A small protein that binds here must find its grip on a surface of exposed strands and loops, where charged side chains lie among polar and greasy ones. Burying such groups costs them their contact with water, and the binder has to compensate. The target is a Terminase large subunit gp17-like C-terminal domain-containing protein from Alphaproteobacteria.

Target sequence: MQELVQQGEDLILPCSDPAVAVVKGFRRFIVGQDIAQAKDRNAIAVIKDERVPEWVGSTQQLGPRRREVVKVQYLPHMSYADLAQVTRNLMRDPTIAGRSYLAIDAGGVGRAYADLLNDRSVLHTRVTITGGENENEHKERSLTYNSVGKVRLLSMLNSALHVGDLTLGAIAMRDELTQELEAFEAEITAAGRMKIDGGTDFSHSDAAIALALAYWLSDHRTIGACIGETPLKGYW

Starting minibinder, 79 residues: MSDMSREEKLERLKEILAKFIDGRGSQALYEEMEELVEDTDDEQLEKPSEVVTRFALKEQGLLDVTAEELAEQGREVLR

Structure prediction before any mutation:
Amino acid sequence: MQELVQQGEDLILPCSDPAVAVVKGFRRFIVGQDIAQAKDRNAIAVIKDERVPEWVGSTQQLGPRRREVVKVQYLPHMSYADLAQVTRNLMRDPTIAGRSYLAIDAGGVGRAYADLLNDRSVLHTRVTITGGENENEHKERSLTYNSVGKVRLLSMLNSALHVGDLTLGAIAMRDELTQELEAFEAEITAAGRMKIDGGTDFSHSDAAIALALAYWLSDHRTIGACIGETPLKGYW
Amino acid sequence: MSDMSREEKLERLKEILAKFIDGRGSQALYEEMEELVEDTDDEQLEKPSEVVTRFALKEQGLLDVTAEELAEQGREVLR
């Protein structure tokens, strides 16, 4: 029986035959987190991002890249300290701990939360979500940070889901996530980039934002030079 | 944490640093690094961990440095 094994950071199909070149794939989990102010809900989303080795005849080949949403969850309101602890526990869960990465919305009050993640040695990428449609890397004094417009962020997610670059797994929140995404599309369609008179769509974008952050990071965080044949290219 | 010699700790810290240079760093590797350097004053053990920490700071937007500049700093420590 040939079974996939996570060996360090690599995903392999073990083979004792020295004539067979064992191919190294990857499996990583990208966590996105939208952090609510006041009494709004927090949200997390998890994407499994992988290229799985496959047998083709007597040789191994690296399969296509697949990104699958494996978790979307609203979290109840809680203190930032409790949320940081819940998040630390998630990032250490054995099912994802081998290769996991976290993106958070660090705009506004998110900075305070991010500092609590640092107190707990939780690695993360800080993203500032703006009202525009652009994606930029900014310098402010001696600091560099990522910013991305909300419309761009959600449009990237919708496009990925539409063309199959990202697929939904068997998640309990499929209907709620779909409703958030449909509301966003309605806003864009009706206005031609003008805003819909607004209410409930804003309060229910939290899961879509969390997922969009996870997708954004999966697209911006390098997989590593030893996967594939090209030297490291990406941002990072 | 197993009982490791100083040389074994240094070798492992360099392996962890190489993973971060290659874009394959992770939360688990970062935590392992912190355990390896816990309660030490040893400058040789601190050098690789300092560069790993700089990778984390760059991701947070707290360090004005490019990924290639950090990778080169790391490669110098690995030499």
């Amino acid at each position: 029986m040939q079974e996939l094994v996570q060996q360090g950071e690599d995903l392999i199909l073990p083979c004792s035959d020295p004539a067979v070149a064992v191919v190294k794939g990857f499996r990583r989990f990208i966590v996105g987190q939208d952090i609510a102010q006041a009494k709004d809900r927090n949200a997390i989303a998890v994407i499994k991002d992988e290229r799985v080795p496959e047998w083709v005849g007597s040789t191994q080949q690296l399969g296509p890249r697949r990104r699958e949403v494996v978790k979307v969850q609203y979290l109840p309101h809680m203190s930032y300290a409790d949320l940081a602890q819940v998040t630390r526990n998630l990032m250490r869960d054995p099912t994802i701990a081998g290769r996991s990465y976290l993106a958070i919305d660090a705009g506004g009050v998110g900075r305070a939360y991010a500092d609590l993640l640092n107190d707990r040695s939780v690695l993360h990428t800080r993203v500032t979500i703006t009202g525009g449609e652009n994606e930029n890397e900014h310098k402010e004094r001696s600091l560099t940070y990522n910013s991305v417009g909300k419309v761009r962020l959600l449009s990237m997610l919708n496009s990925a889901l539409h063309v199959g670059d990202l697929t939904l797994g068997a998640i309990a929140m499929r209907d709620e996530l779909t409703q958030e995404l449909e509301a966003f599309e309605a806003e864009i369609t009706a206005a031609g980039r003008m805003k819909i008179d607004g209410g409930t769509d804003f309060s229910h974008s939290d899961a879509a934002i969390a997922l969009a952050l996870a997708y954004w990071l999966s697209d911006h965080r390098t997989i590593g030079a030893c996967i594939g044949e090209t030297p490291l290219k990406g941002y990072w | 944490m197993s009982d490791m010699s100083r040389e074994e700790k240094l070798e492992r810290l360099k392996e962890i640093l190489a993973k971060f240079i290659d874009g394959r760093g992770s939360q688990a590797l970062y935590e392992e690094m912190e355990e390896l350097v816990e309660d030490t004053d040893d400058e040789q053990l601190e050098k690789p961990s300092e560069v790993v920490t700089r990778f984390a700071l760059k991701e947070q937007g707290l360090l004005d440095v490019t990924a290639e500049e950090l990778a080169e700093q790391g490669r110098e420590v690995l030499r």

All structures and outcomes here are predictions, with no measured affinity behind them. Every mutation is in the binder, and each mutant is built on and compared with the running best, initially the starting design.

Q: What does S26M do? Ser26, in the loop before the binder's second helix, only grazes the target's Gly98, Arg99 and Leu123.

A: The predicted effect is positive, and this mutant becomes the running best. Met26 packs against the target's Glu9, Gly98 and Arg99, probably because its long, flexible side chain reaches surface that serine cannot.

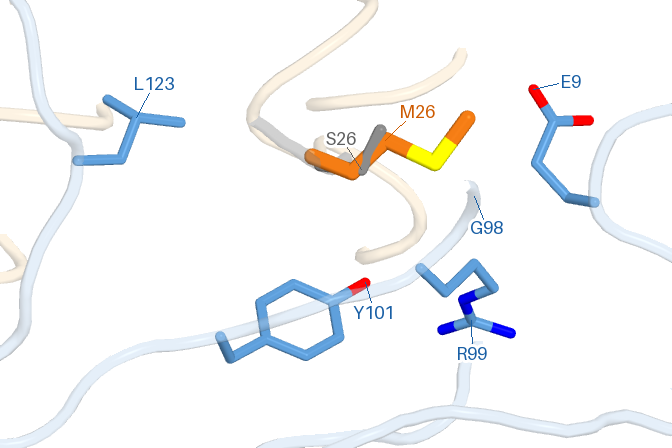
S26M near Glu9, Gly98 and Arg99, with the old side chain gray, the new one orange and target residues blue. Dashes in these pictures mark polar contacts in a single prediction; the text counts only contacts that most of the models share.

Q: How do E34K, E59I and G61Q fare together? Glu34, in helix 2, hydrogen-bonds to the target's Ser121. Glu59, in helix 3, hydrogen-bonds to Thr125, pairs backbones with Arg126 and forms a salt bridge with Arg221. Gly61, in the following loop, brushes Thr144.

A: They are predicted to be strongly deleterious, and no reliable binding arrangement emerges. Removing two acids that face an arginine-rich surface is a plausible cause, though their separate effects are unknown.

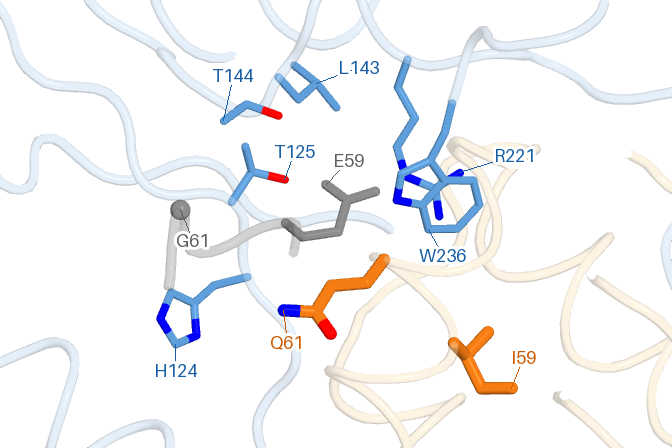
E59I and G61Q, overlaid on the earlier pose, near the target's Thr125, Thr144 and Arg221.

Q: What about K19R? Lys19, in helix 1, packs against the target's Glu9 and forms a salt bridge with it.

A: The mutation is predicted to be neutral, so lysine stays. Arginine keeps both interactions, suggesting that either long, positive side chain serves.

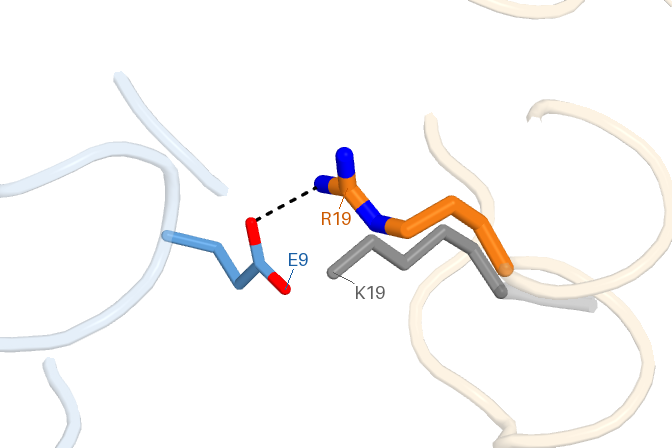
K19R beside the target's Glu9.

Q: And K19A, at the same partner of the target's Glu9?

A: Here the predicted effect is negative. Ala19 hardly reaches Glu9 and has no charge to pair with it. Together with the arginine result, this suggests that length and positive charge are useful here.

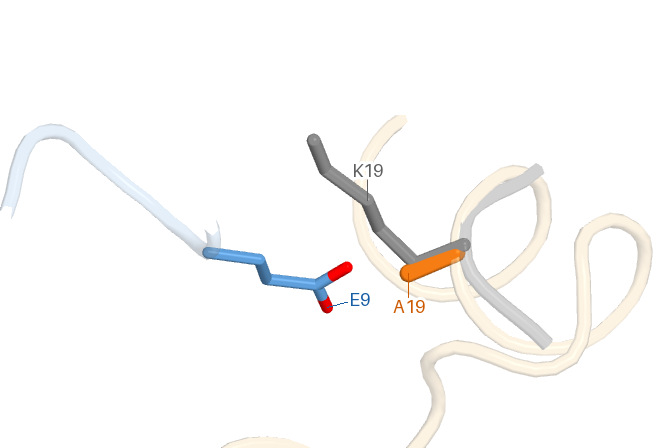
K19A beside the target's Glu9.

Q: What follows from Q60Y? Gln60, in helix 3, hydrogen-bonds to the target's Asn118 and Arg126 and rests against His124 and Arg126.

A: This single mutation has a large negative predicted effect, leaving the binder's placement uncertain. Glutamine's slim amide can both donate and accept hydrogen bonds, and a bulky, rigid phenol probably cannot reproduce that geometry.

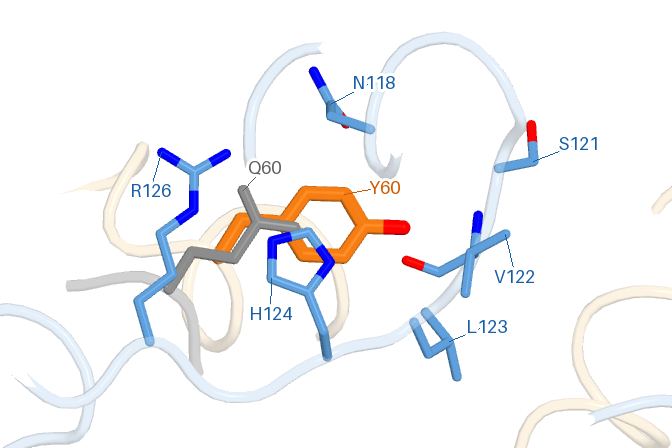
Q60Y among the target's Asn118, His124 and Arg126.

Q: What happens with E31I and F55W? Glu31, in helix 2, packs against the target's Arg92 in a salt bridge, while Phe55, in helix 3, has no persistent target contact.

A: The pair is predicted to be highly deleterious and yields no dependable complex. Isoleucine offers Arg92 no polar partner, but the larger tryptophan could also disturb the binder's own packing.

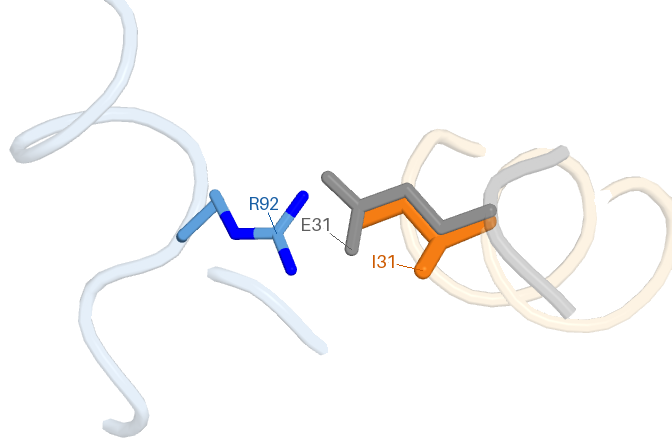
E31I beside the target's Arg92.

Q: How does the binder take M26S, P48F and A56K? Met26 lies against the target's Glu9, Gly98 and Arg99. In helix 3, Pro48 makes no steady contact and Ala56 skims Leu123.

A: The predicted effect is negative, without a trustworthy pose. Serine presumably gives back the packing gained earlier, although the new ring at 48 or charge at 56 may contribute.

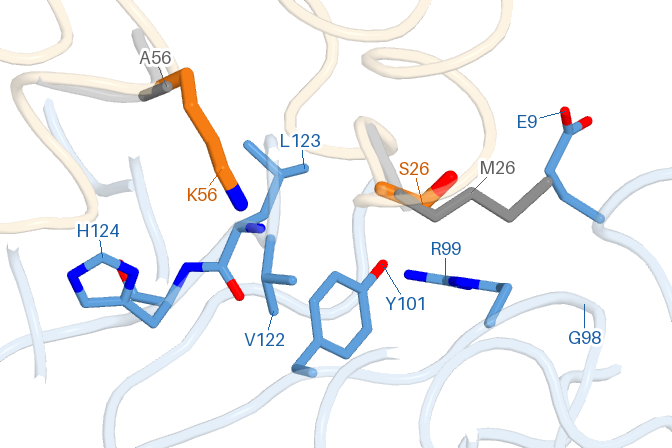
M26S and A56K, overlaid on the earlier pose, near the target's Glu9, Arg99 and Leu123.

Q: What comes of G23D, K58S and D64L? The backbone of Gly23, in the loop after helix 1, hydrogen-bonds to the target's Arg221. Lys58, in helix 3, and Asp64, in the loop beyond, lightly touch Trp236 and Thr144, respectively.

A: This mutant is predicted to be severely deleterious, and its docking is unresolved. Glycine permits backbone angles that other residues resist, so the loop may be strained, but no mutation is tested alone.

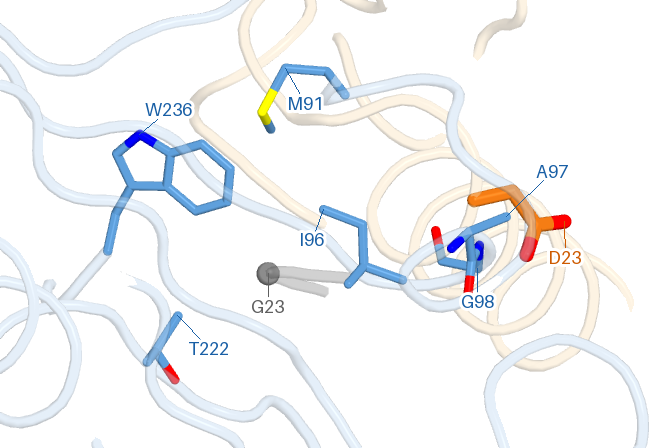
G23D, overlaid on the earlier pose, near the target's Ala97, Gly98 and Thr222.

Q: What do M26L and A67S bring? Met26 covers the target's Glu9, Gly98 and Arg99, and Ala67, in helix 4, sits against Trp236.

A: Their predicted effect is negative. Leu26 packs against Arg99 and Tyr101, and Ser67 loses steady contact. The binder's Gly23, Arg24 and Gly25 also lose hydrogen bonds to the target's Arg221, Ala225 and Tyr101. Branched leucine may displace the loop, though A67S could share the blame.

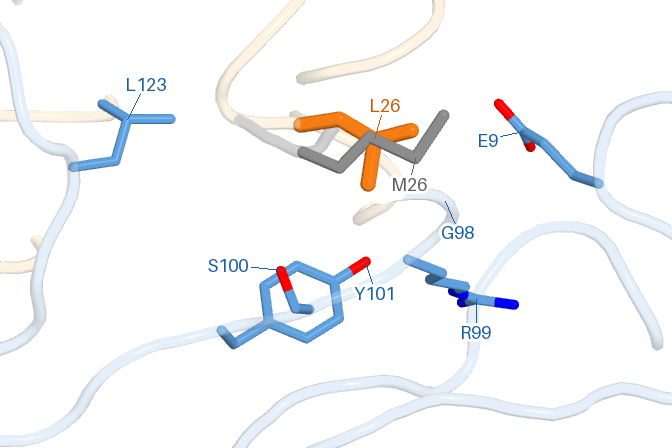
M26L among the target's Glu9, Arg99 and Tyr101.

Q: What about E59D with L62E? Glu59 engages the target's Thr125, Arg221 and the Arg126 backbone. Leu62, in the loop after helix 3, makes only glancing contact with Arg126.

A: The pair is predicted to be strongly beneficial and becomes the running best. Glu62 forms salt bridges with Arg111 and Arg126. Asp59 keeps the Arg221 bridge and backbone pairing but releases Thr125, and the binder's Gly23 loses its bond to Arg221. Placing an acid by the arginines likely drives the gain, although L62E is not isolated.

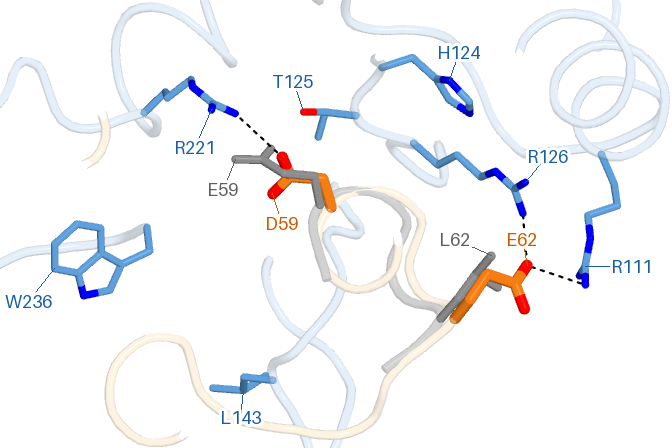
E59D and L62E near the target's Arg111, Arg126 and Arg221.

Q: What does E31N do to the design, given Glu31's salt bridge with the target's Arg92?

A: The predicted effect is negligible, and it is not kept. Asn31 merely brushes Arg92 and Ser121, while the binder's Gln27 gains packing against Leu123. The bridge may be worth little, or the new packing may offset its loss.

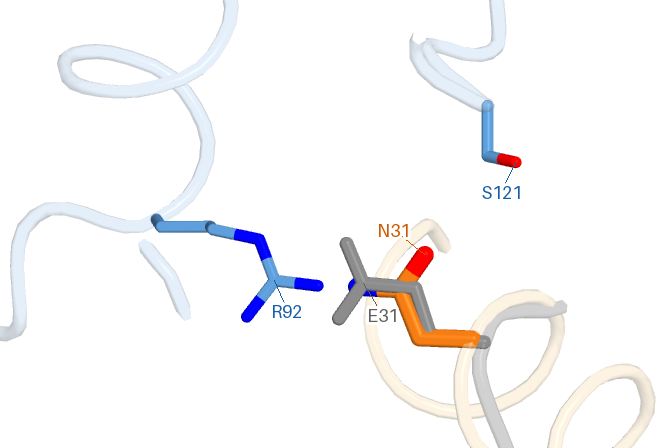
E31N near the target's Arg92 and Ser121.

Q: And V65H? Val65, in the loop before helix 4, has no lasting contact with the target.

A: It is predicted to be neutral, so valine remains. His65 just grazes the target's Ser142, probably too lightly to matter.

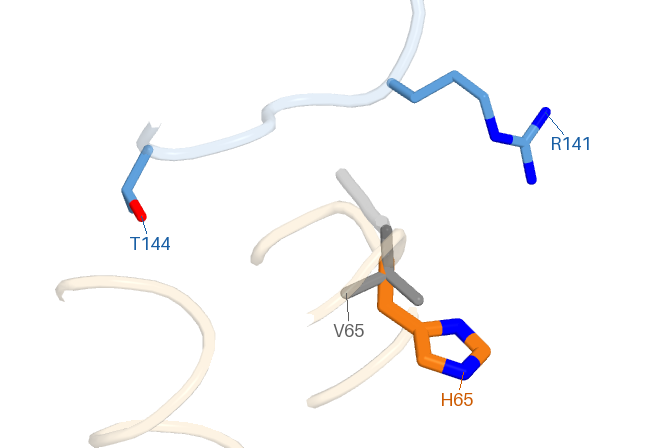
V65H near the target's Arg141 and Thr144.

Q: How do M26S, Y30H and E31N combine? Met26 now packs against the target's Gly98 and Arg99. In helix 2, Tyr30 leans on Leu123 and Glu31 bridges to Arg92.

A: The predicted effect is positive, and all three enter the running best. Ser26 retains contact with Arg99, His30 with Leu123, and Asn31 both packs against and hydrogen-bonds to Arg92. The binder's Gln27 and Leu29 gain packing against Leu123 and Glu9, while its Phe20 leaves Leu123. Smaller side chains may let helix 2 settle differently. Since methionine helped earlier and E31N alone was neutral, context seems to matter.

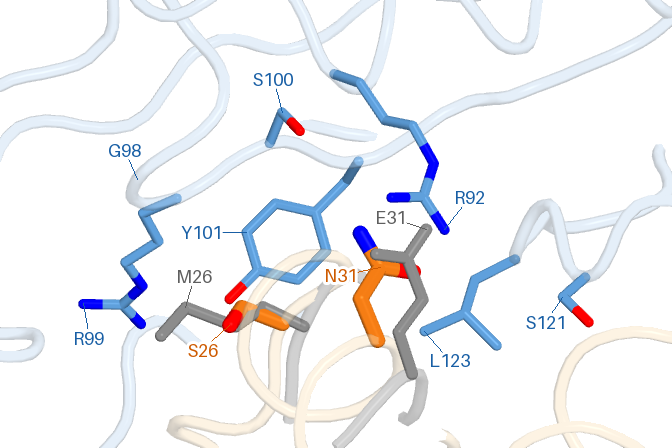
M26S and E31N near the target's Arg92, Arg99 and Ser121.

Q: What results from Q27A, A56F and D59Y? Gln27, in helix 2, hydrogen-bonds to the backbone of the target's Ser121 and Leu123 and packs against Val122 and Leu123. Ala56 skims Leu123, and Asp59 pairs with Arg221.

A: The predicted effect is sharply negative, and no credible pose is found. Losing the amide, losing the acid or crowding the interface with rings could each be responsible.

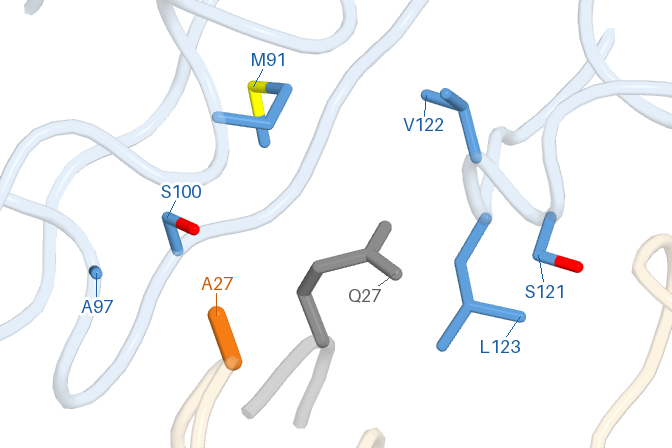
Q27A, overlaid on the earlier pose, near the target's Ser121, Val122 and Leu123.

Q: What about K19V, A28D and N31D? Lys19 bridges to the target's Glu9, Ala28 in helix 2 brushes Ala97 and Gly98, and Asn31 hydrogen-bonds to Arg92.

A: The set is predicted to be very deleterious, with the binding mode left undefined. Valine cannot pair with Glu9, echoing K19A, and Asp28 may press a charge against the target's backbone. The part played by Asp31 is unclear.

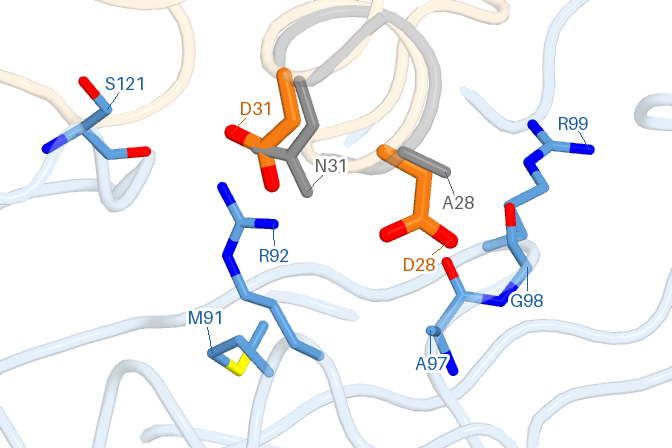
N31D and A28D, overlaid on the earlier pose, near the target's Arg92, Ala97 and Gly98.

Q: What does S26K do, where Ser26 rests against the target's Arg99?

A: A large negative effect is predicted, and the binder has no well-defined position. Methionine, similarly long, was accommodated in earlier designs, so repulsion between lysine and Arg99 is a likelier cause than length alone.

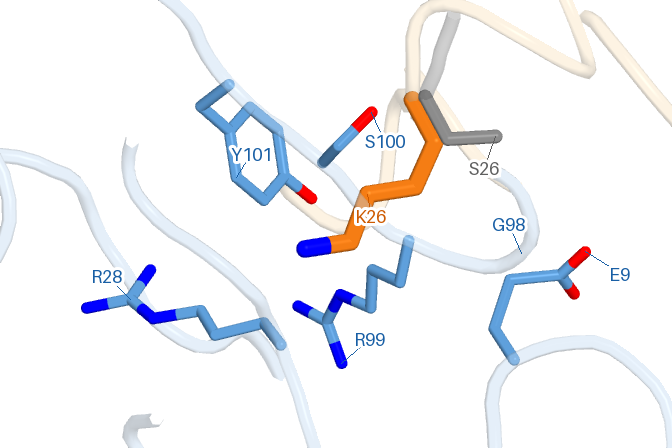
S26K, overlaid on the earlier pose, near the target's Glu9, Arg28 and Arg99.

Q: How do H30W and D59N fare? His30 packs against the target's Leu123, and Asp59 forms a salt bridge with Arg221.

A: They are predicted to be strongly deleterious. Trp30 still meets Leu123, while Asn59 loses the bridge, pairs backbones with Arg126 and packs against Trp236. The binder's Phe20 gains contact with Leu123 and Trp236, and its Phe55 with Trp236. Extra packing apparently cannot offset the lost charge, the bulk at 30, or both.

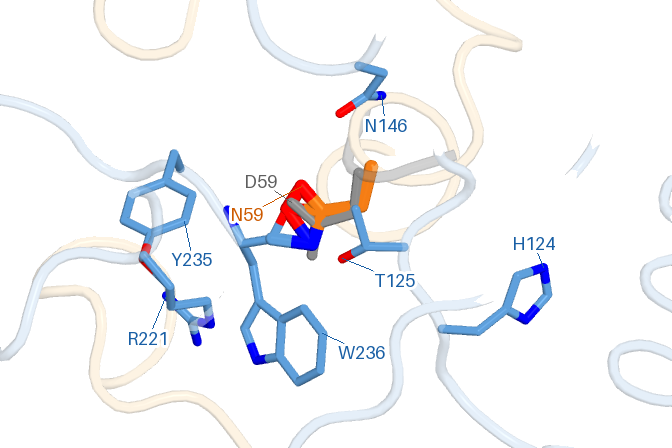
D59N near the target's Thr125, Arg221 and Trp236.

Q: What happens with L29V and N31Q? In helix 2, Leu29 packs against the target's Glu9 and Asn31 hydrogen-bonds to Arg92.

A: The predicted effect is strongly negative. The binder shifts, and neither new residue holds a steady contact. Its Arg24 loses a salt bridge with the target's Asp10 and packing against Gly224, and its Gln27 stops packing against Leu123. This helix's fit seems sensitive to side-chain length and branching.

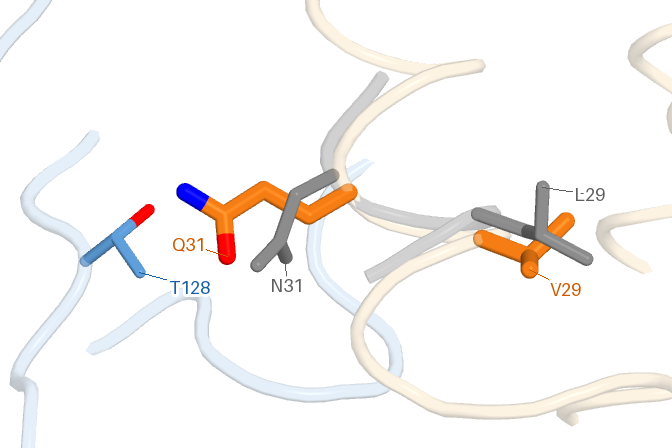
N31Q and L29V with the target's Thr128, the earlier binder overlaid on the mutant's pose.

The best design overall carries Y30H, E31N, E59D and L62E, with position 26 back at serine. It is predicted to be much better than the start, and its interface is modelled with confidence.

Final sequence: MSDMSREEKLERLKEILAKFIDGRGSQALHNEMEELVEDTDDEQLEKPSEVVTRFALKDQGELDVTAEELAEQGREVLR

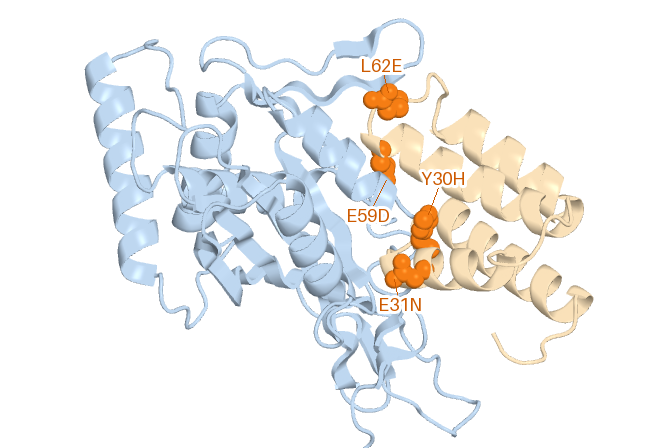
The final complex, with the target pale blue, the binder pale orange and side chains that differ from the start as orange spheres.

The predictions favor acids at binder positions 59 and 62, facing the target's Arg221, Arg111 and Arg126, with glutamine between them at 60 to bond with Asn118 and Arg126. They favor lysine or arginine at 19 for the target's Glu9, and the final model also pairs the binder's Arg24 with Asp10. Along helix 2, it uses Gln27 to hold the target's backbone at Ser121 and Leu123, Leu29 and His30 for packing, and Asn31 and Glu34 as polar partners for Arg92 and Ser121. Position 26 suits serine or methionine, depending on its surroundings.

The clearest things to avoid are lysine at 26, tyrosine at 60 and alanine at 19. Removing the charge at 59 is also disfavored in every mutant that does so, although always alongside other mutations.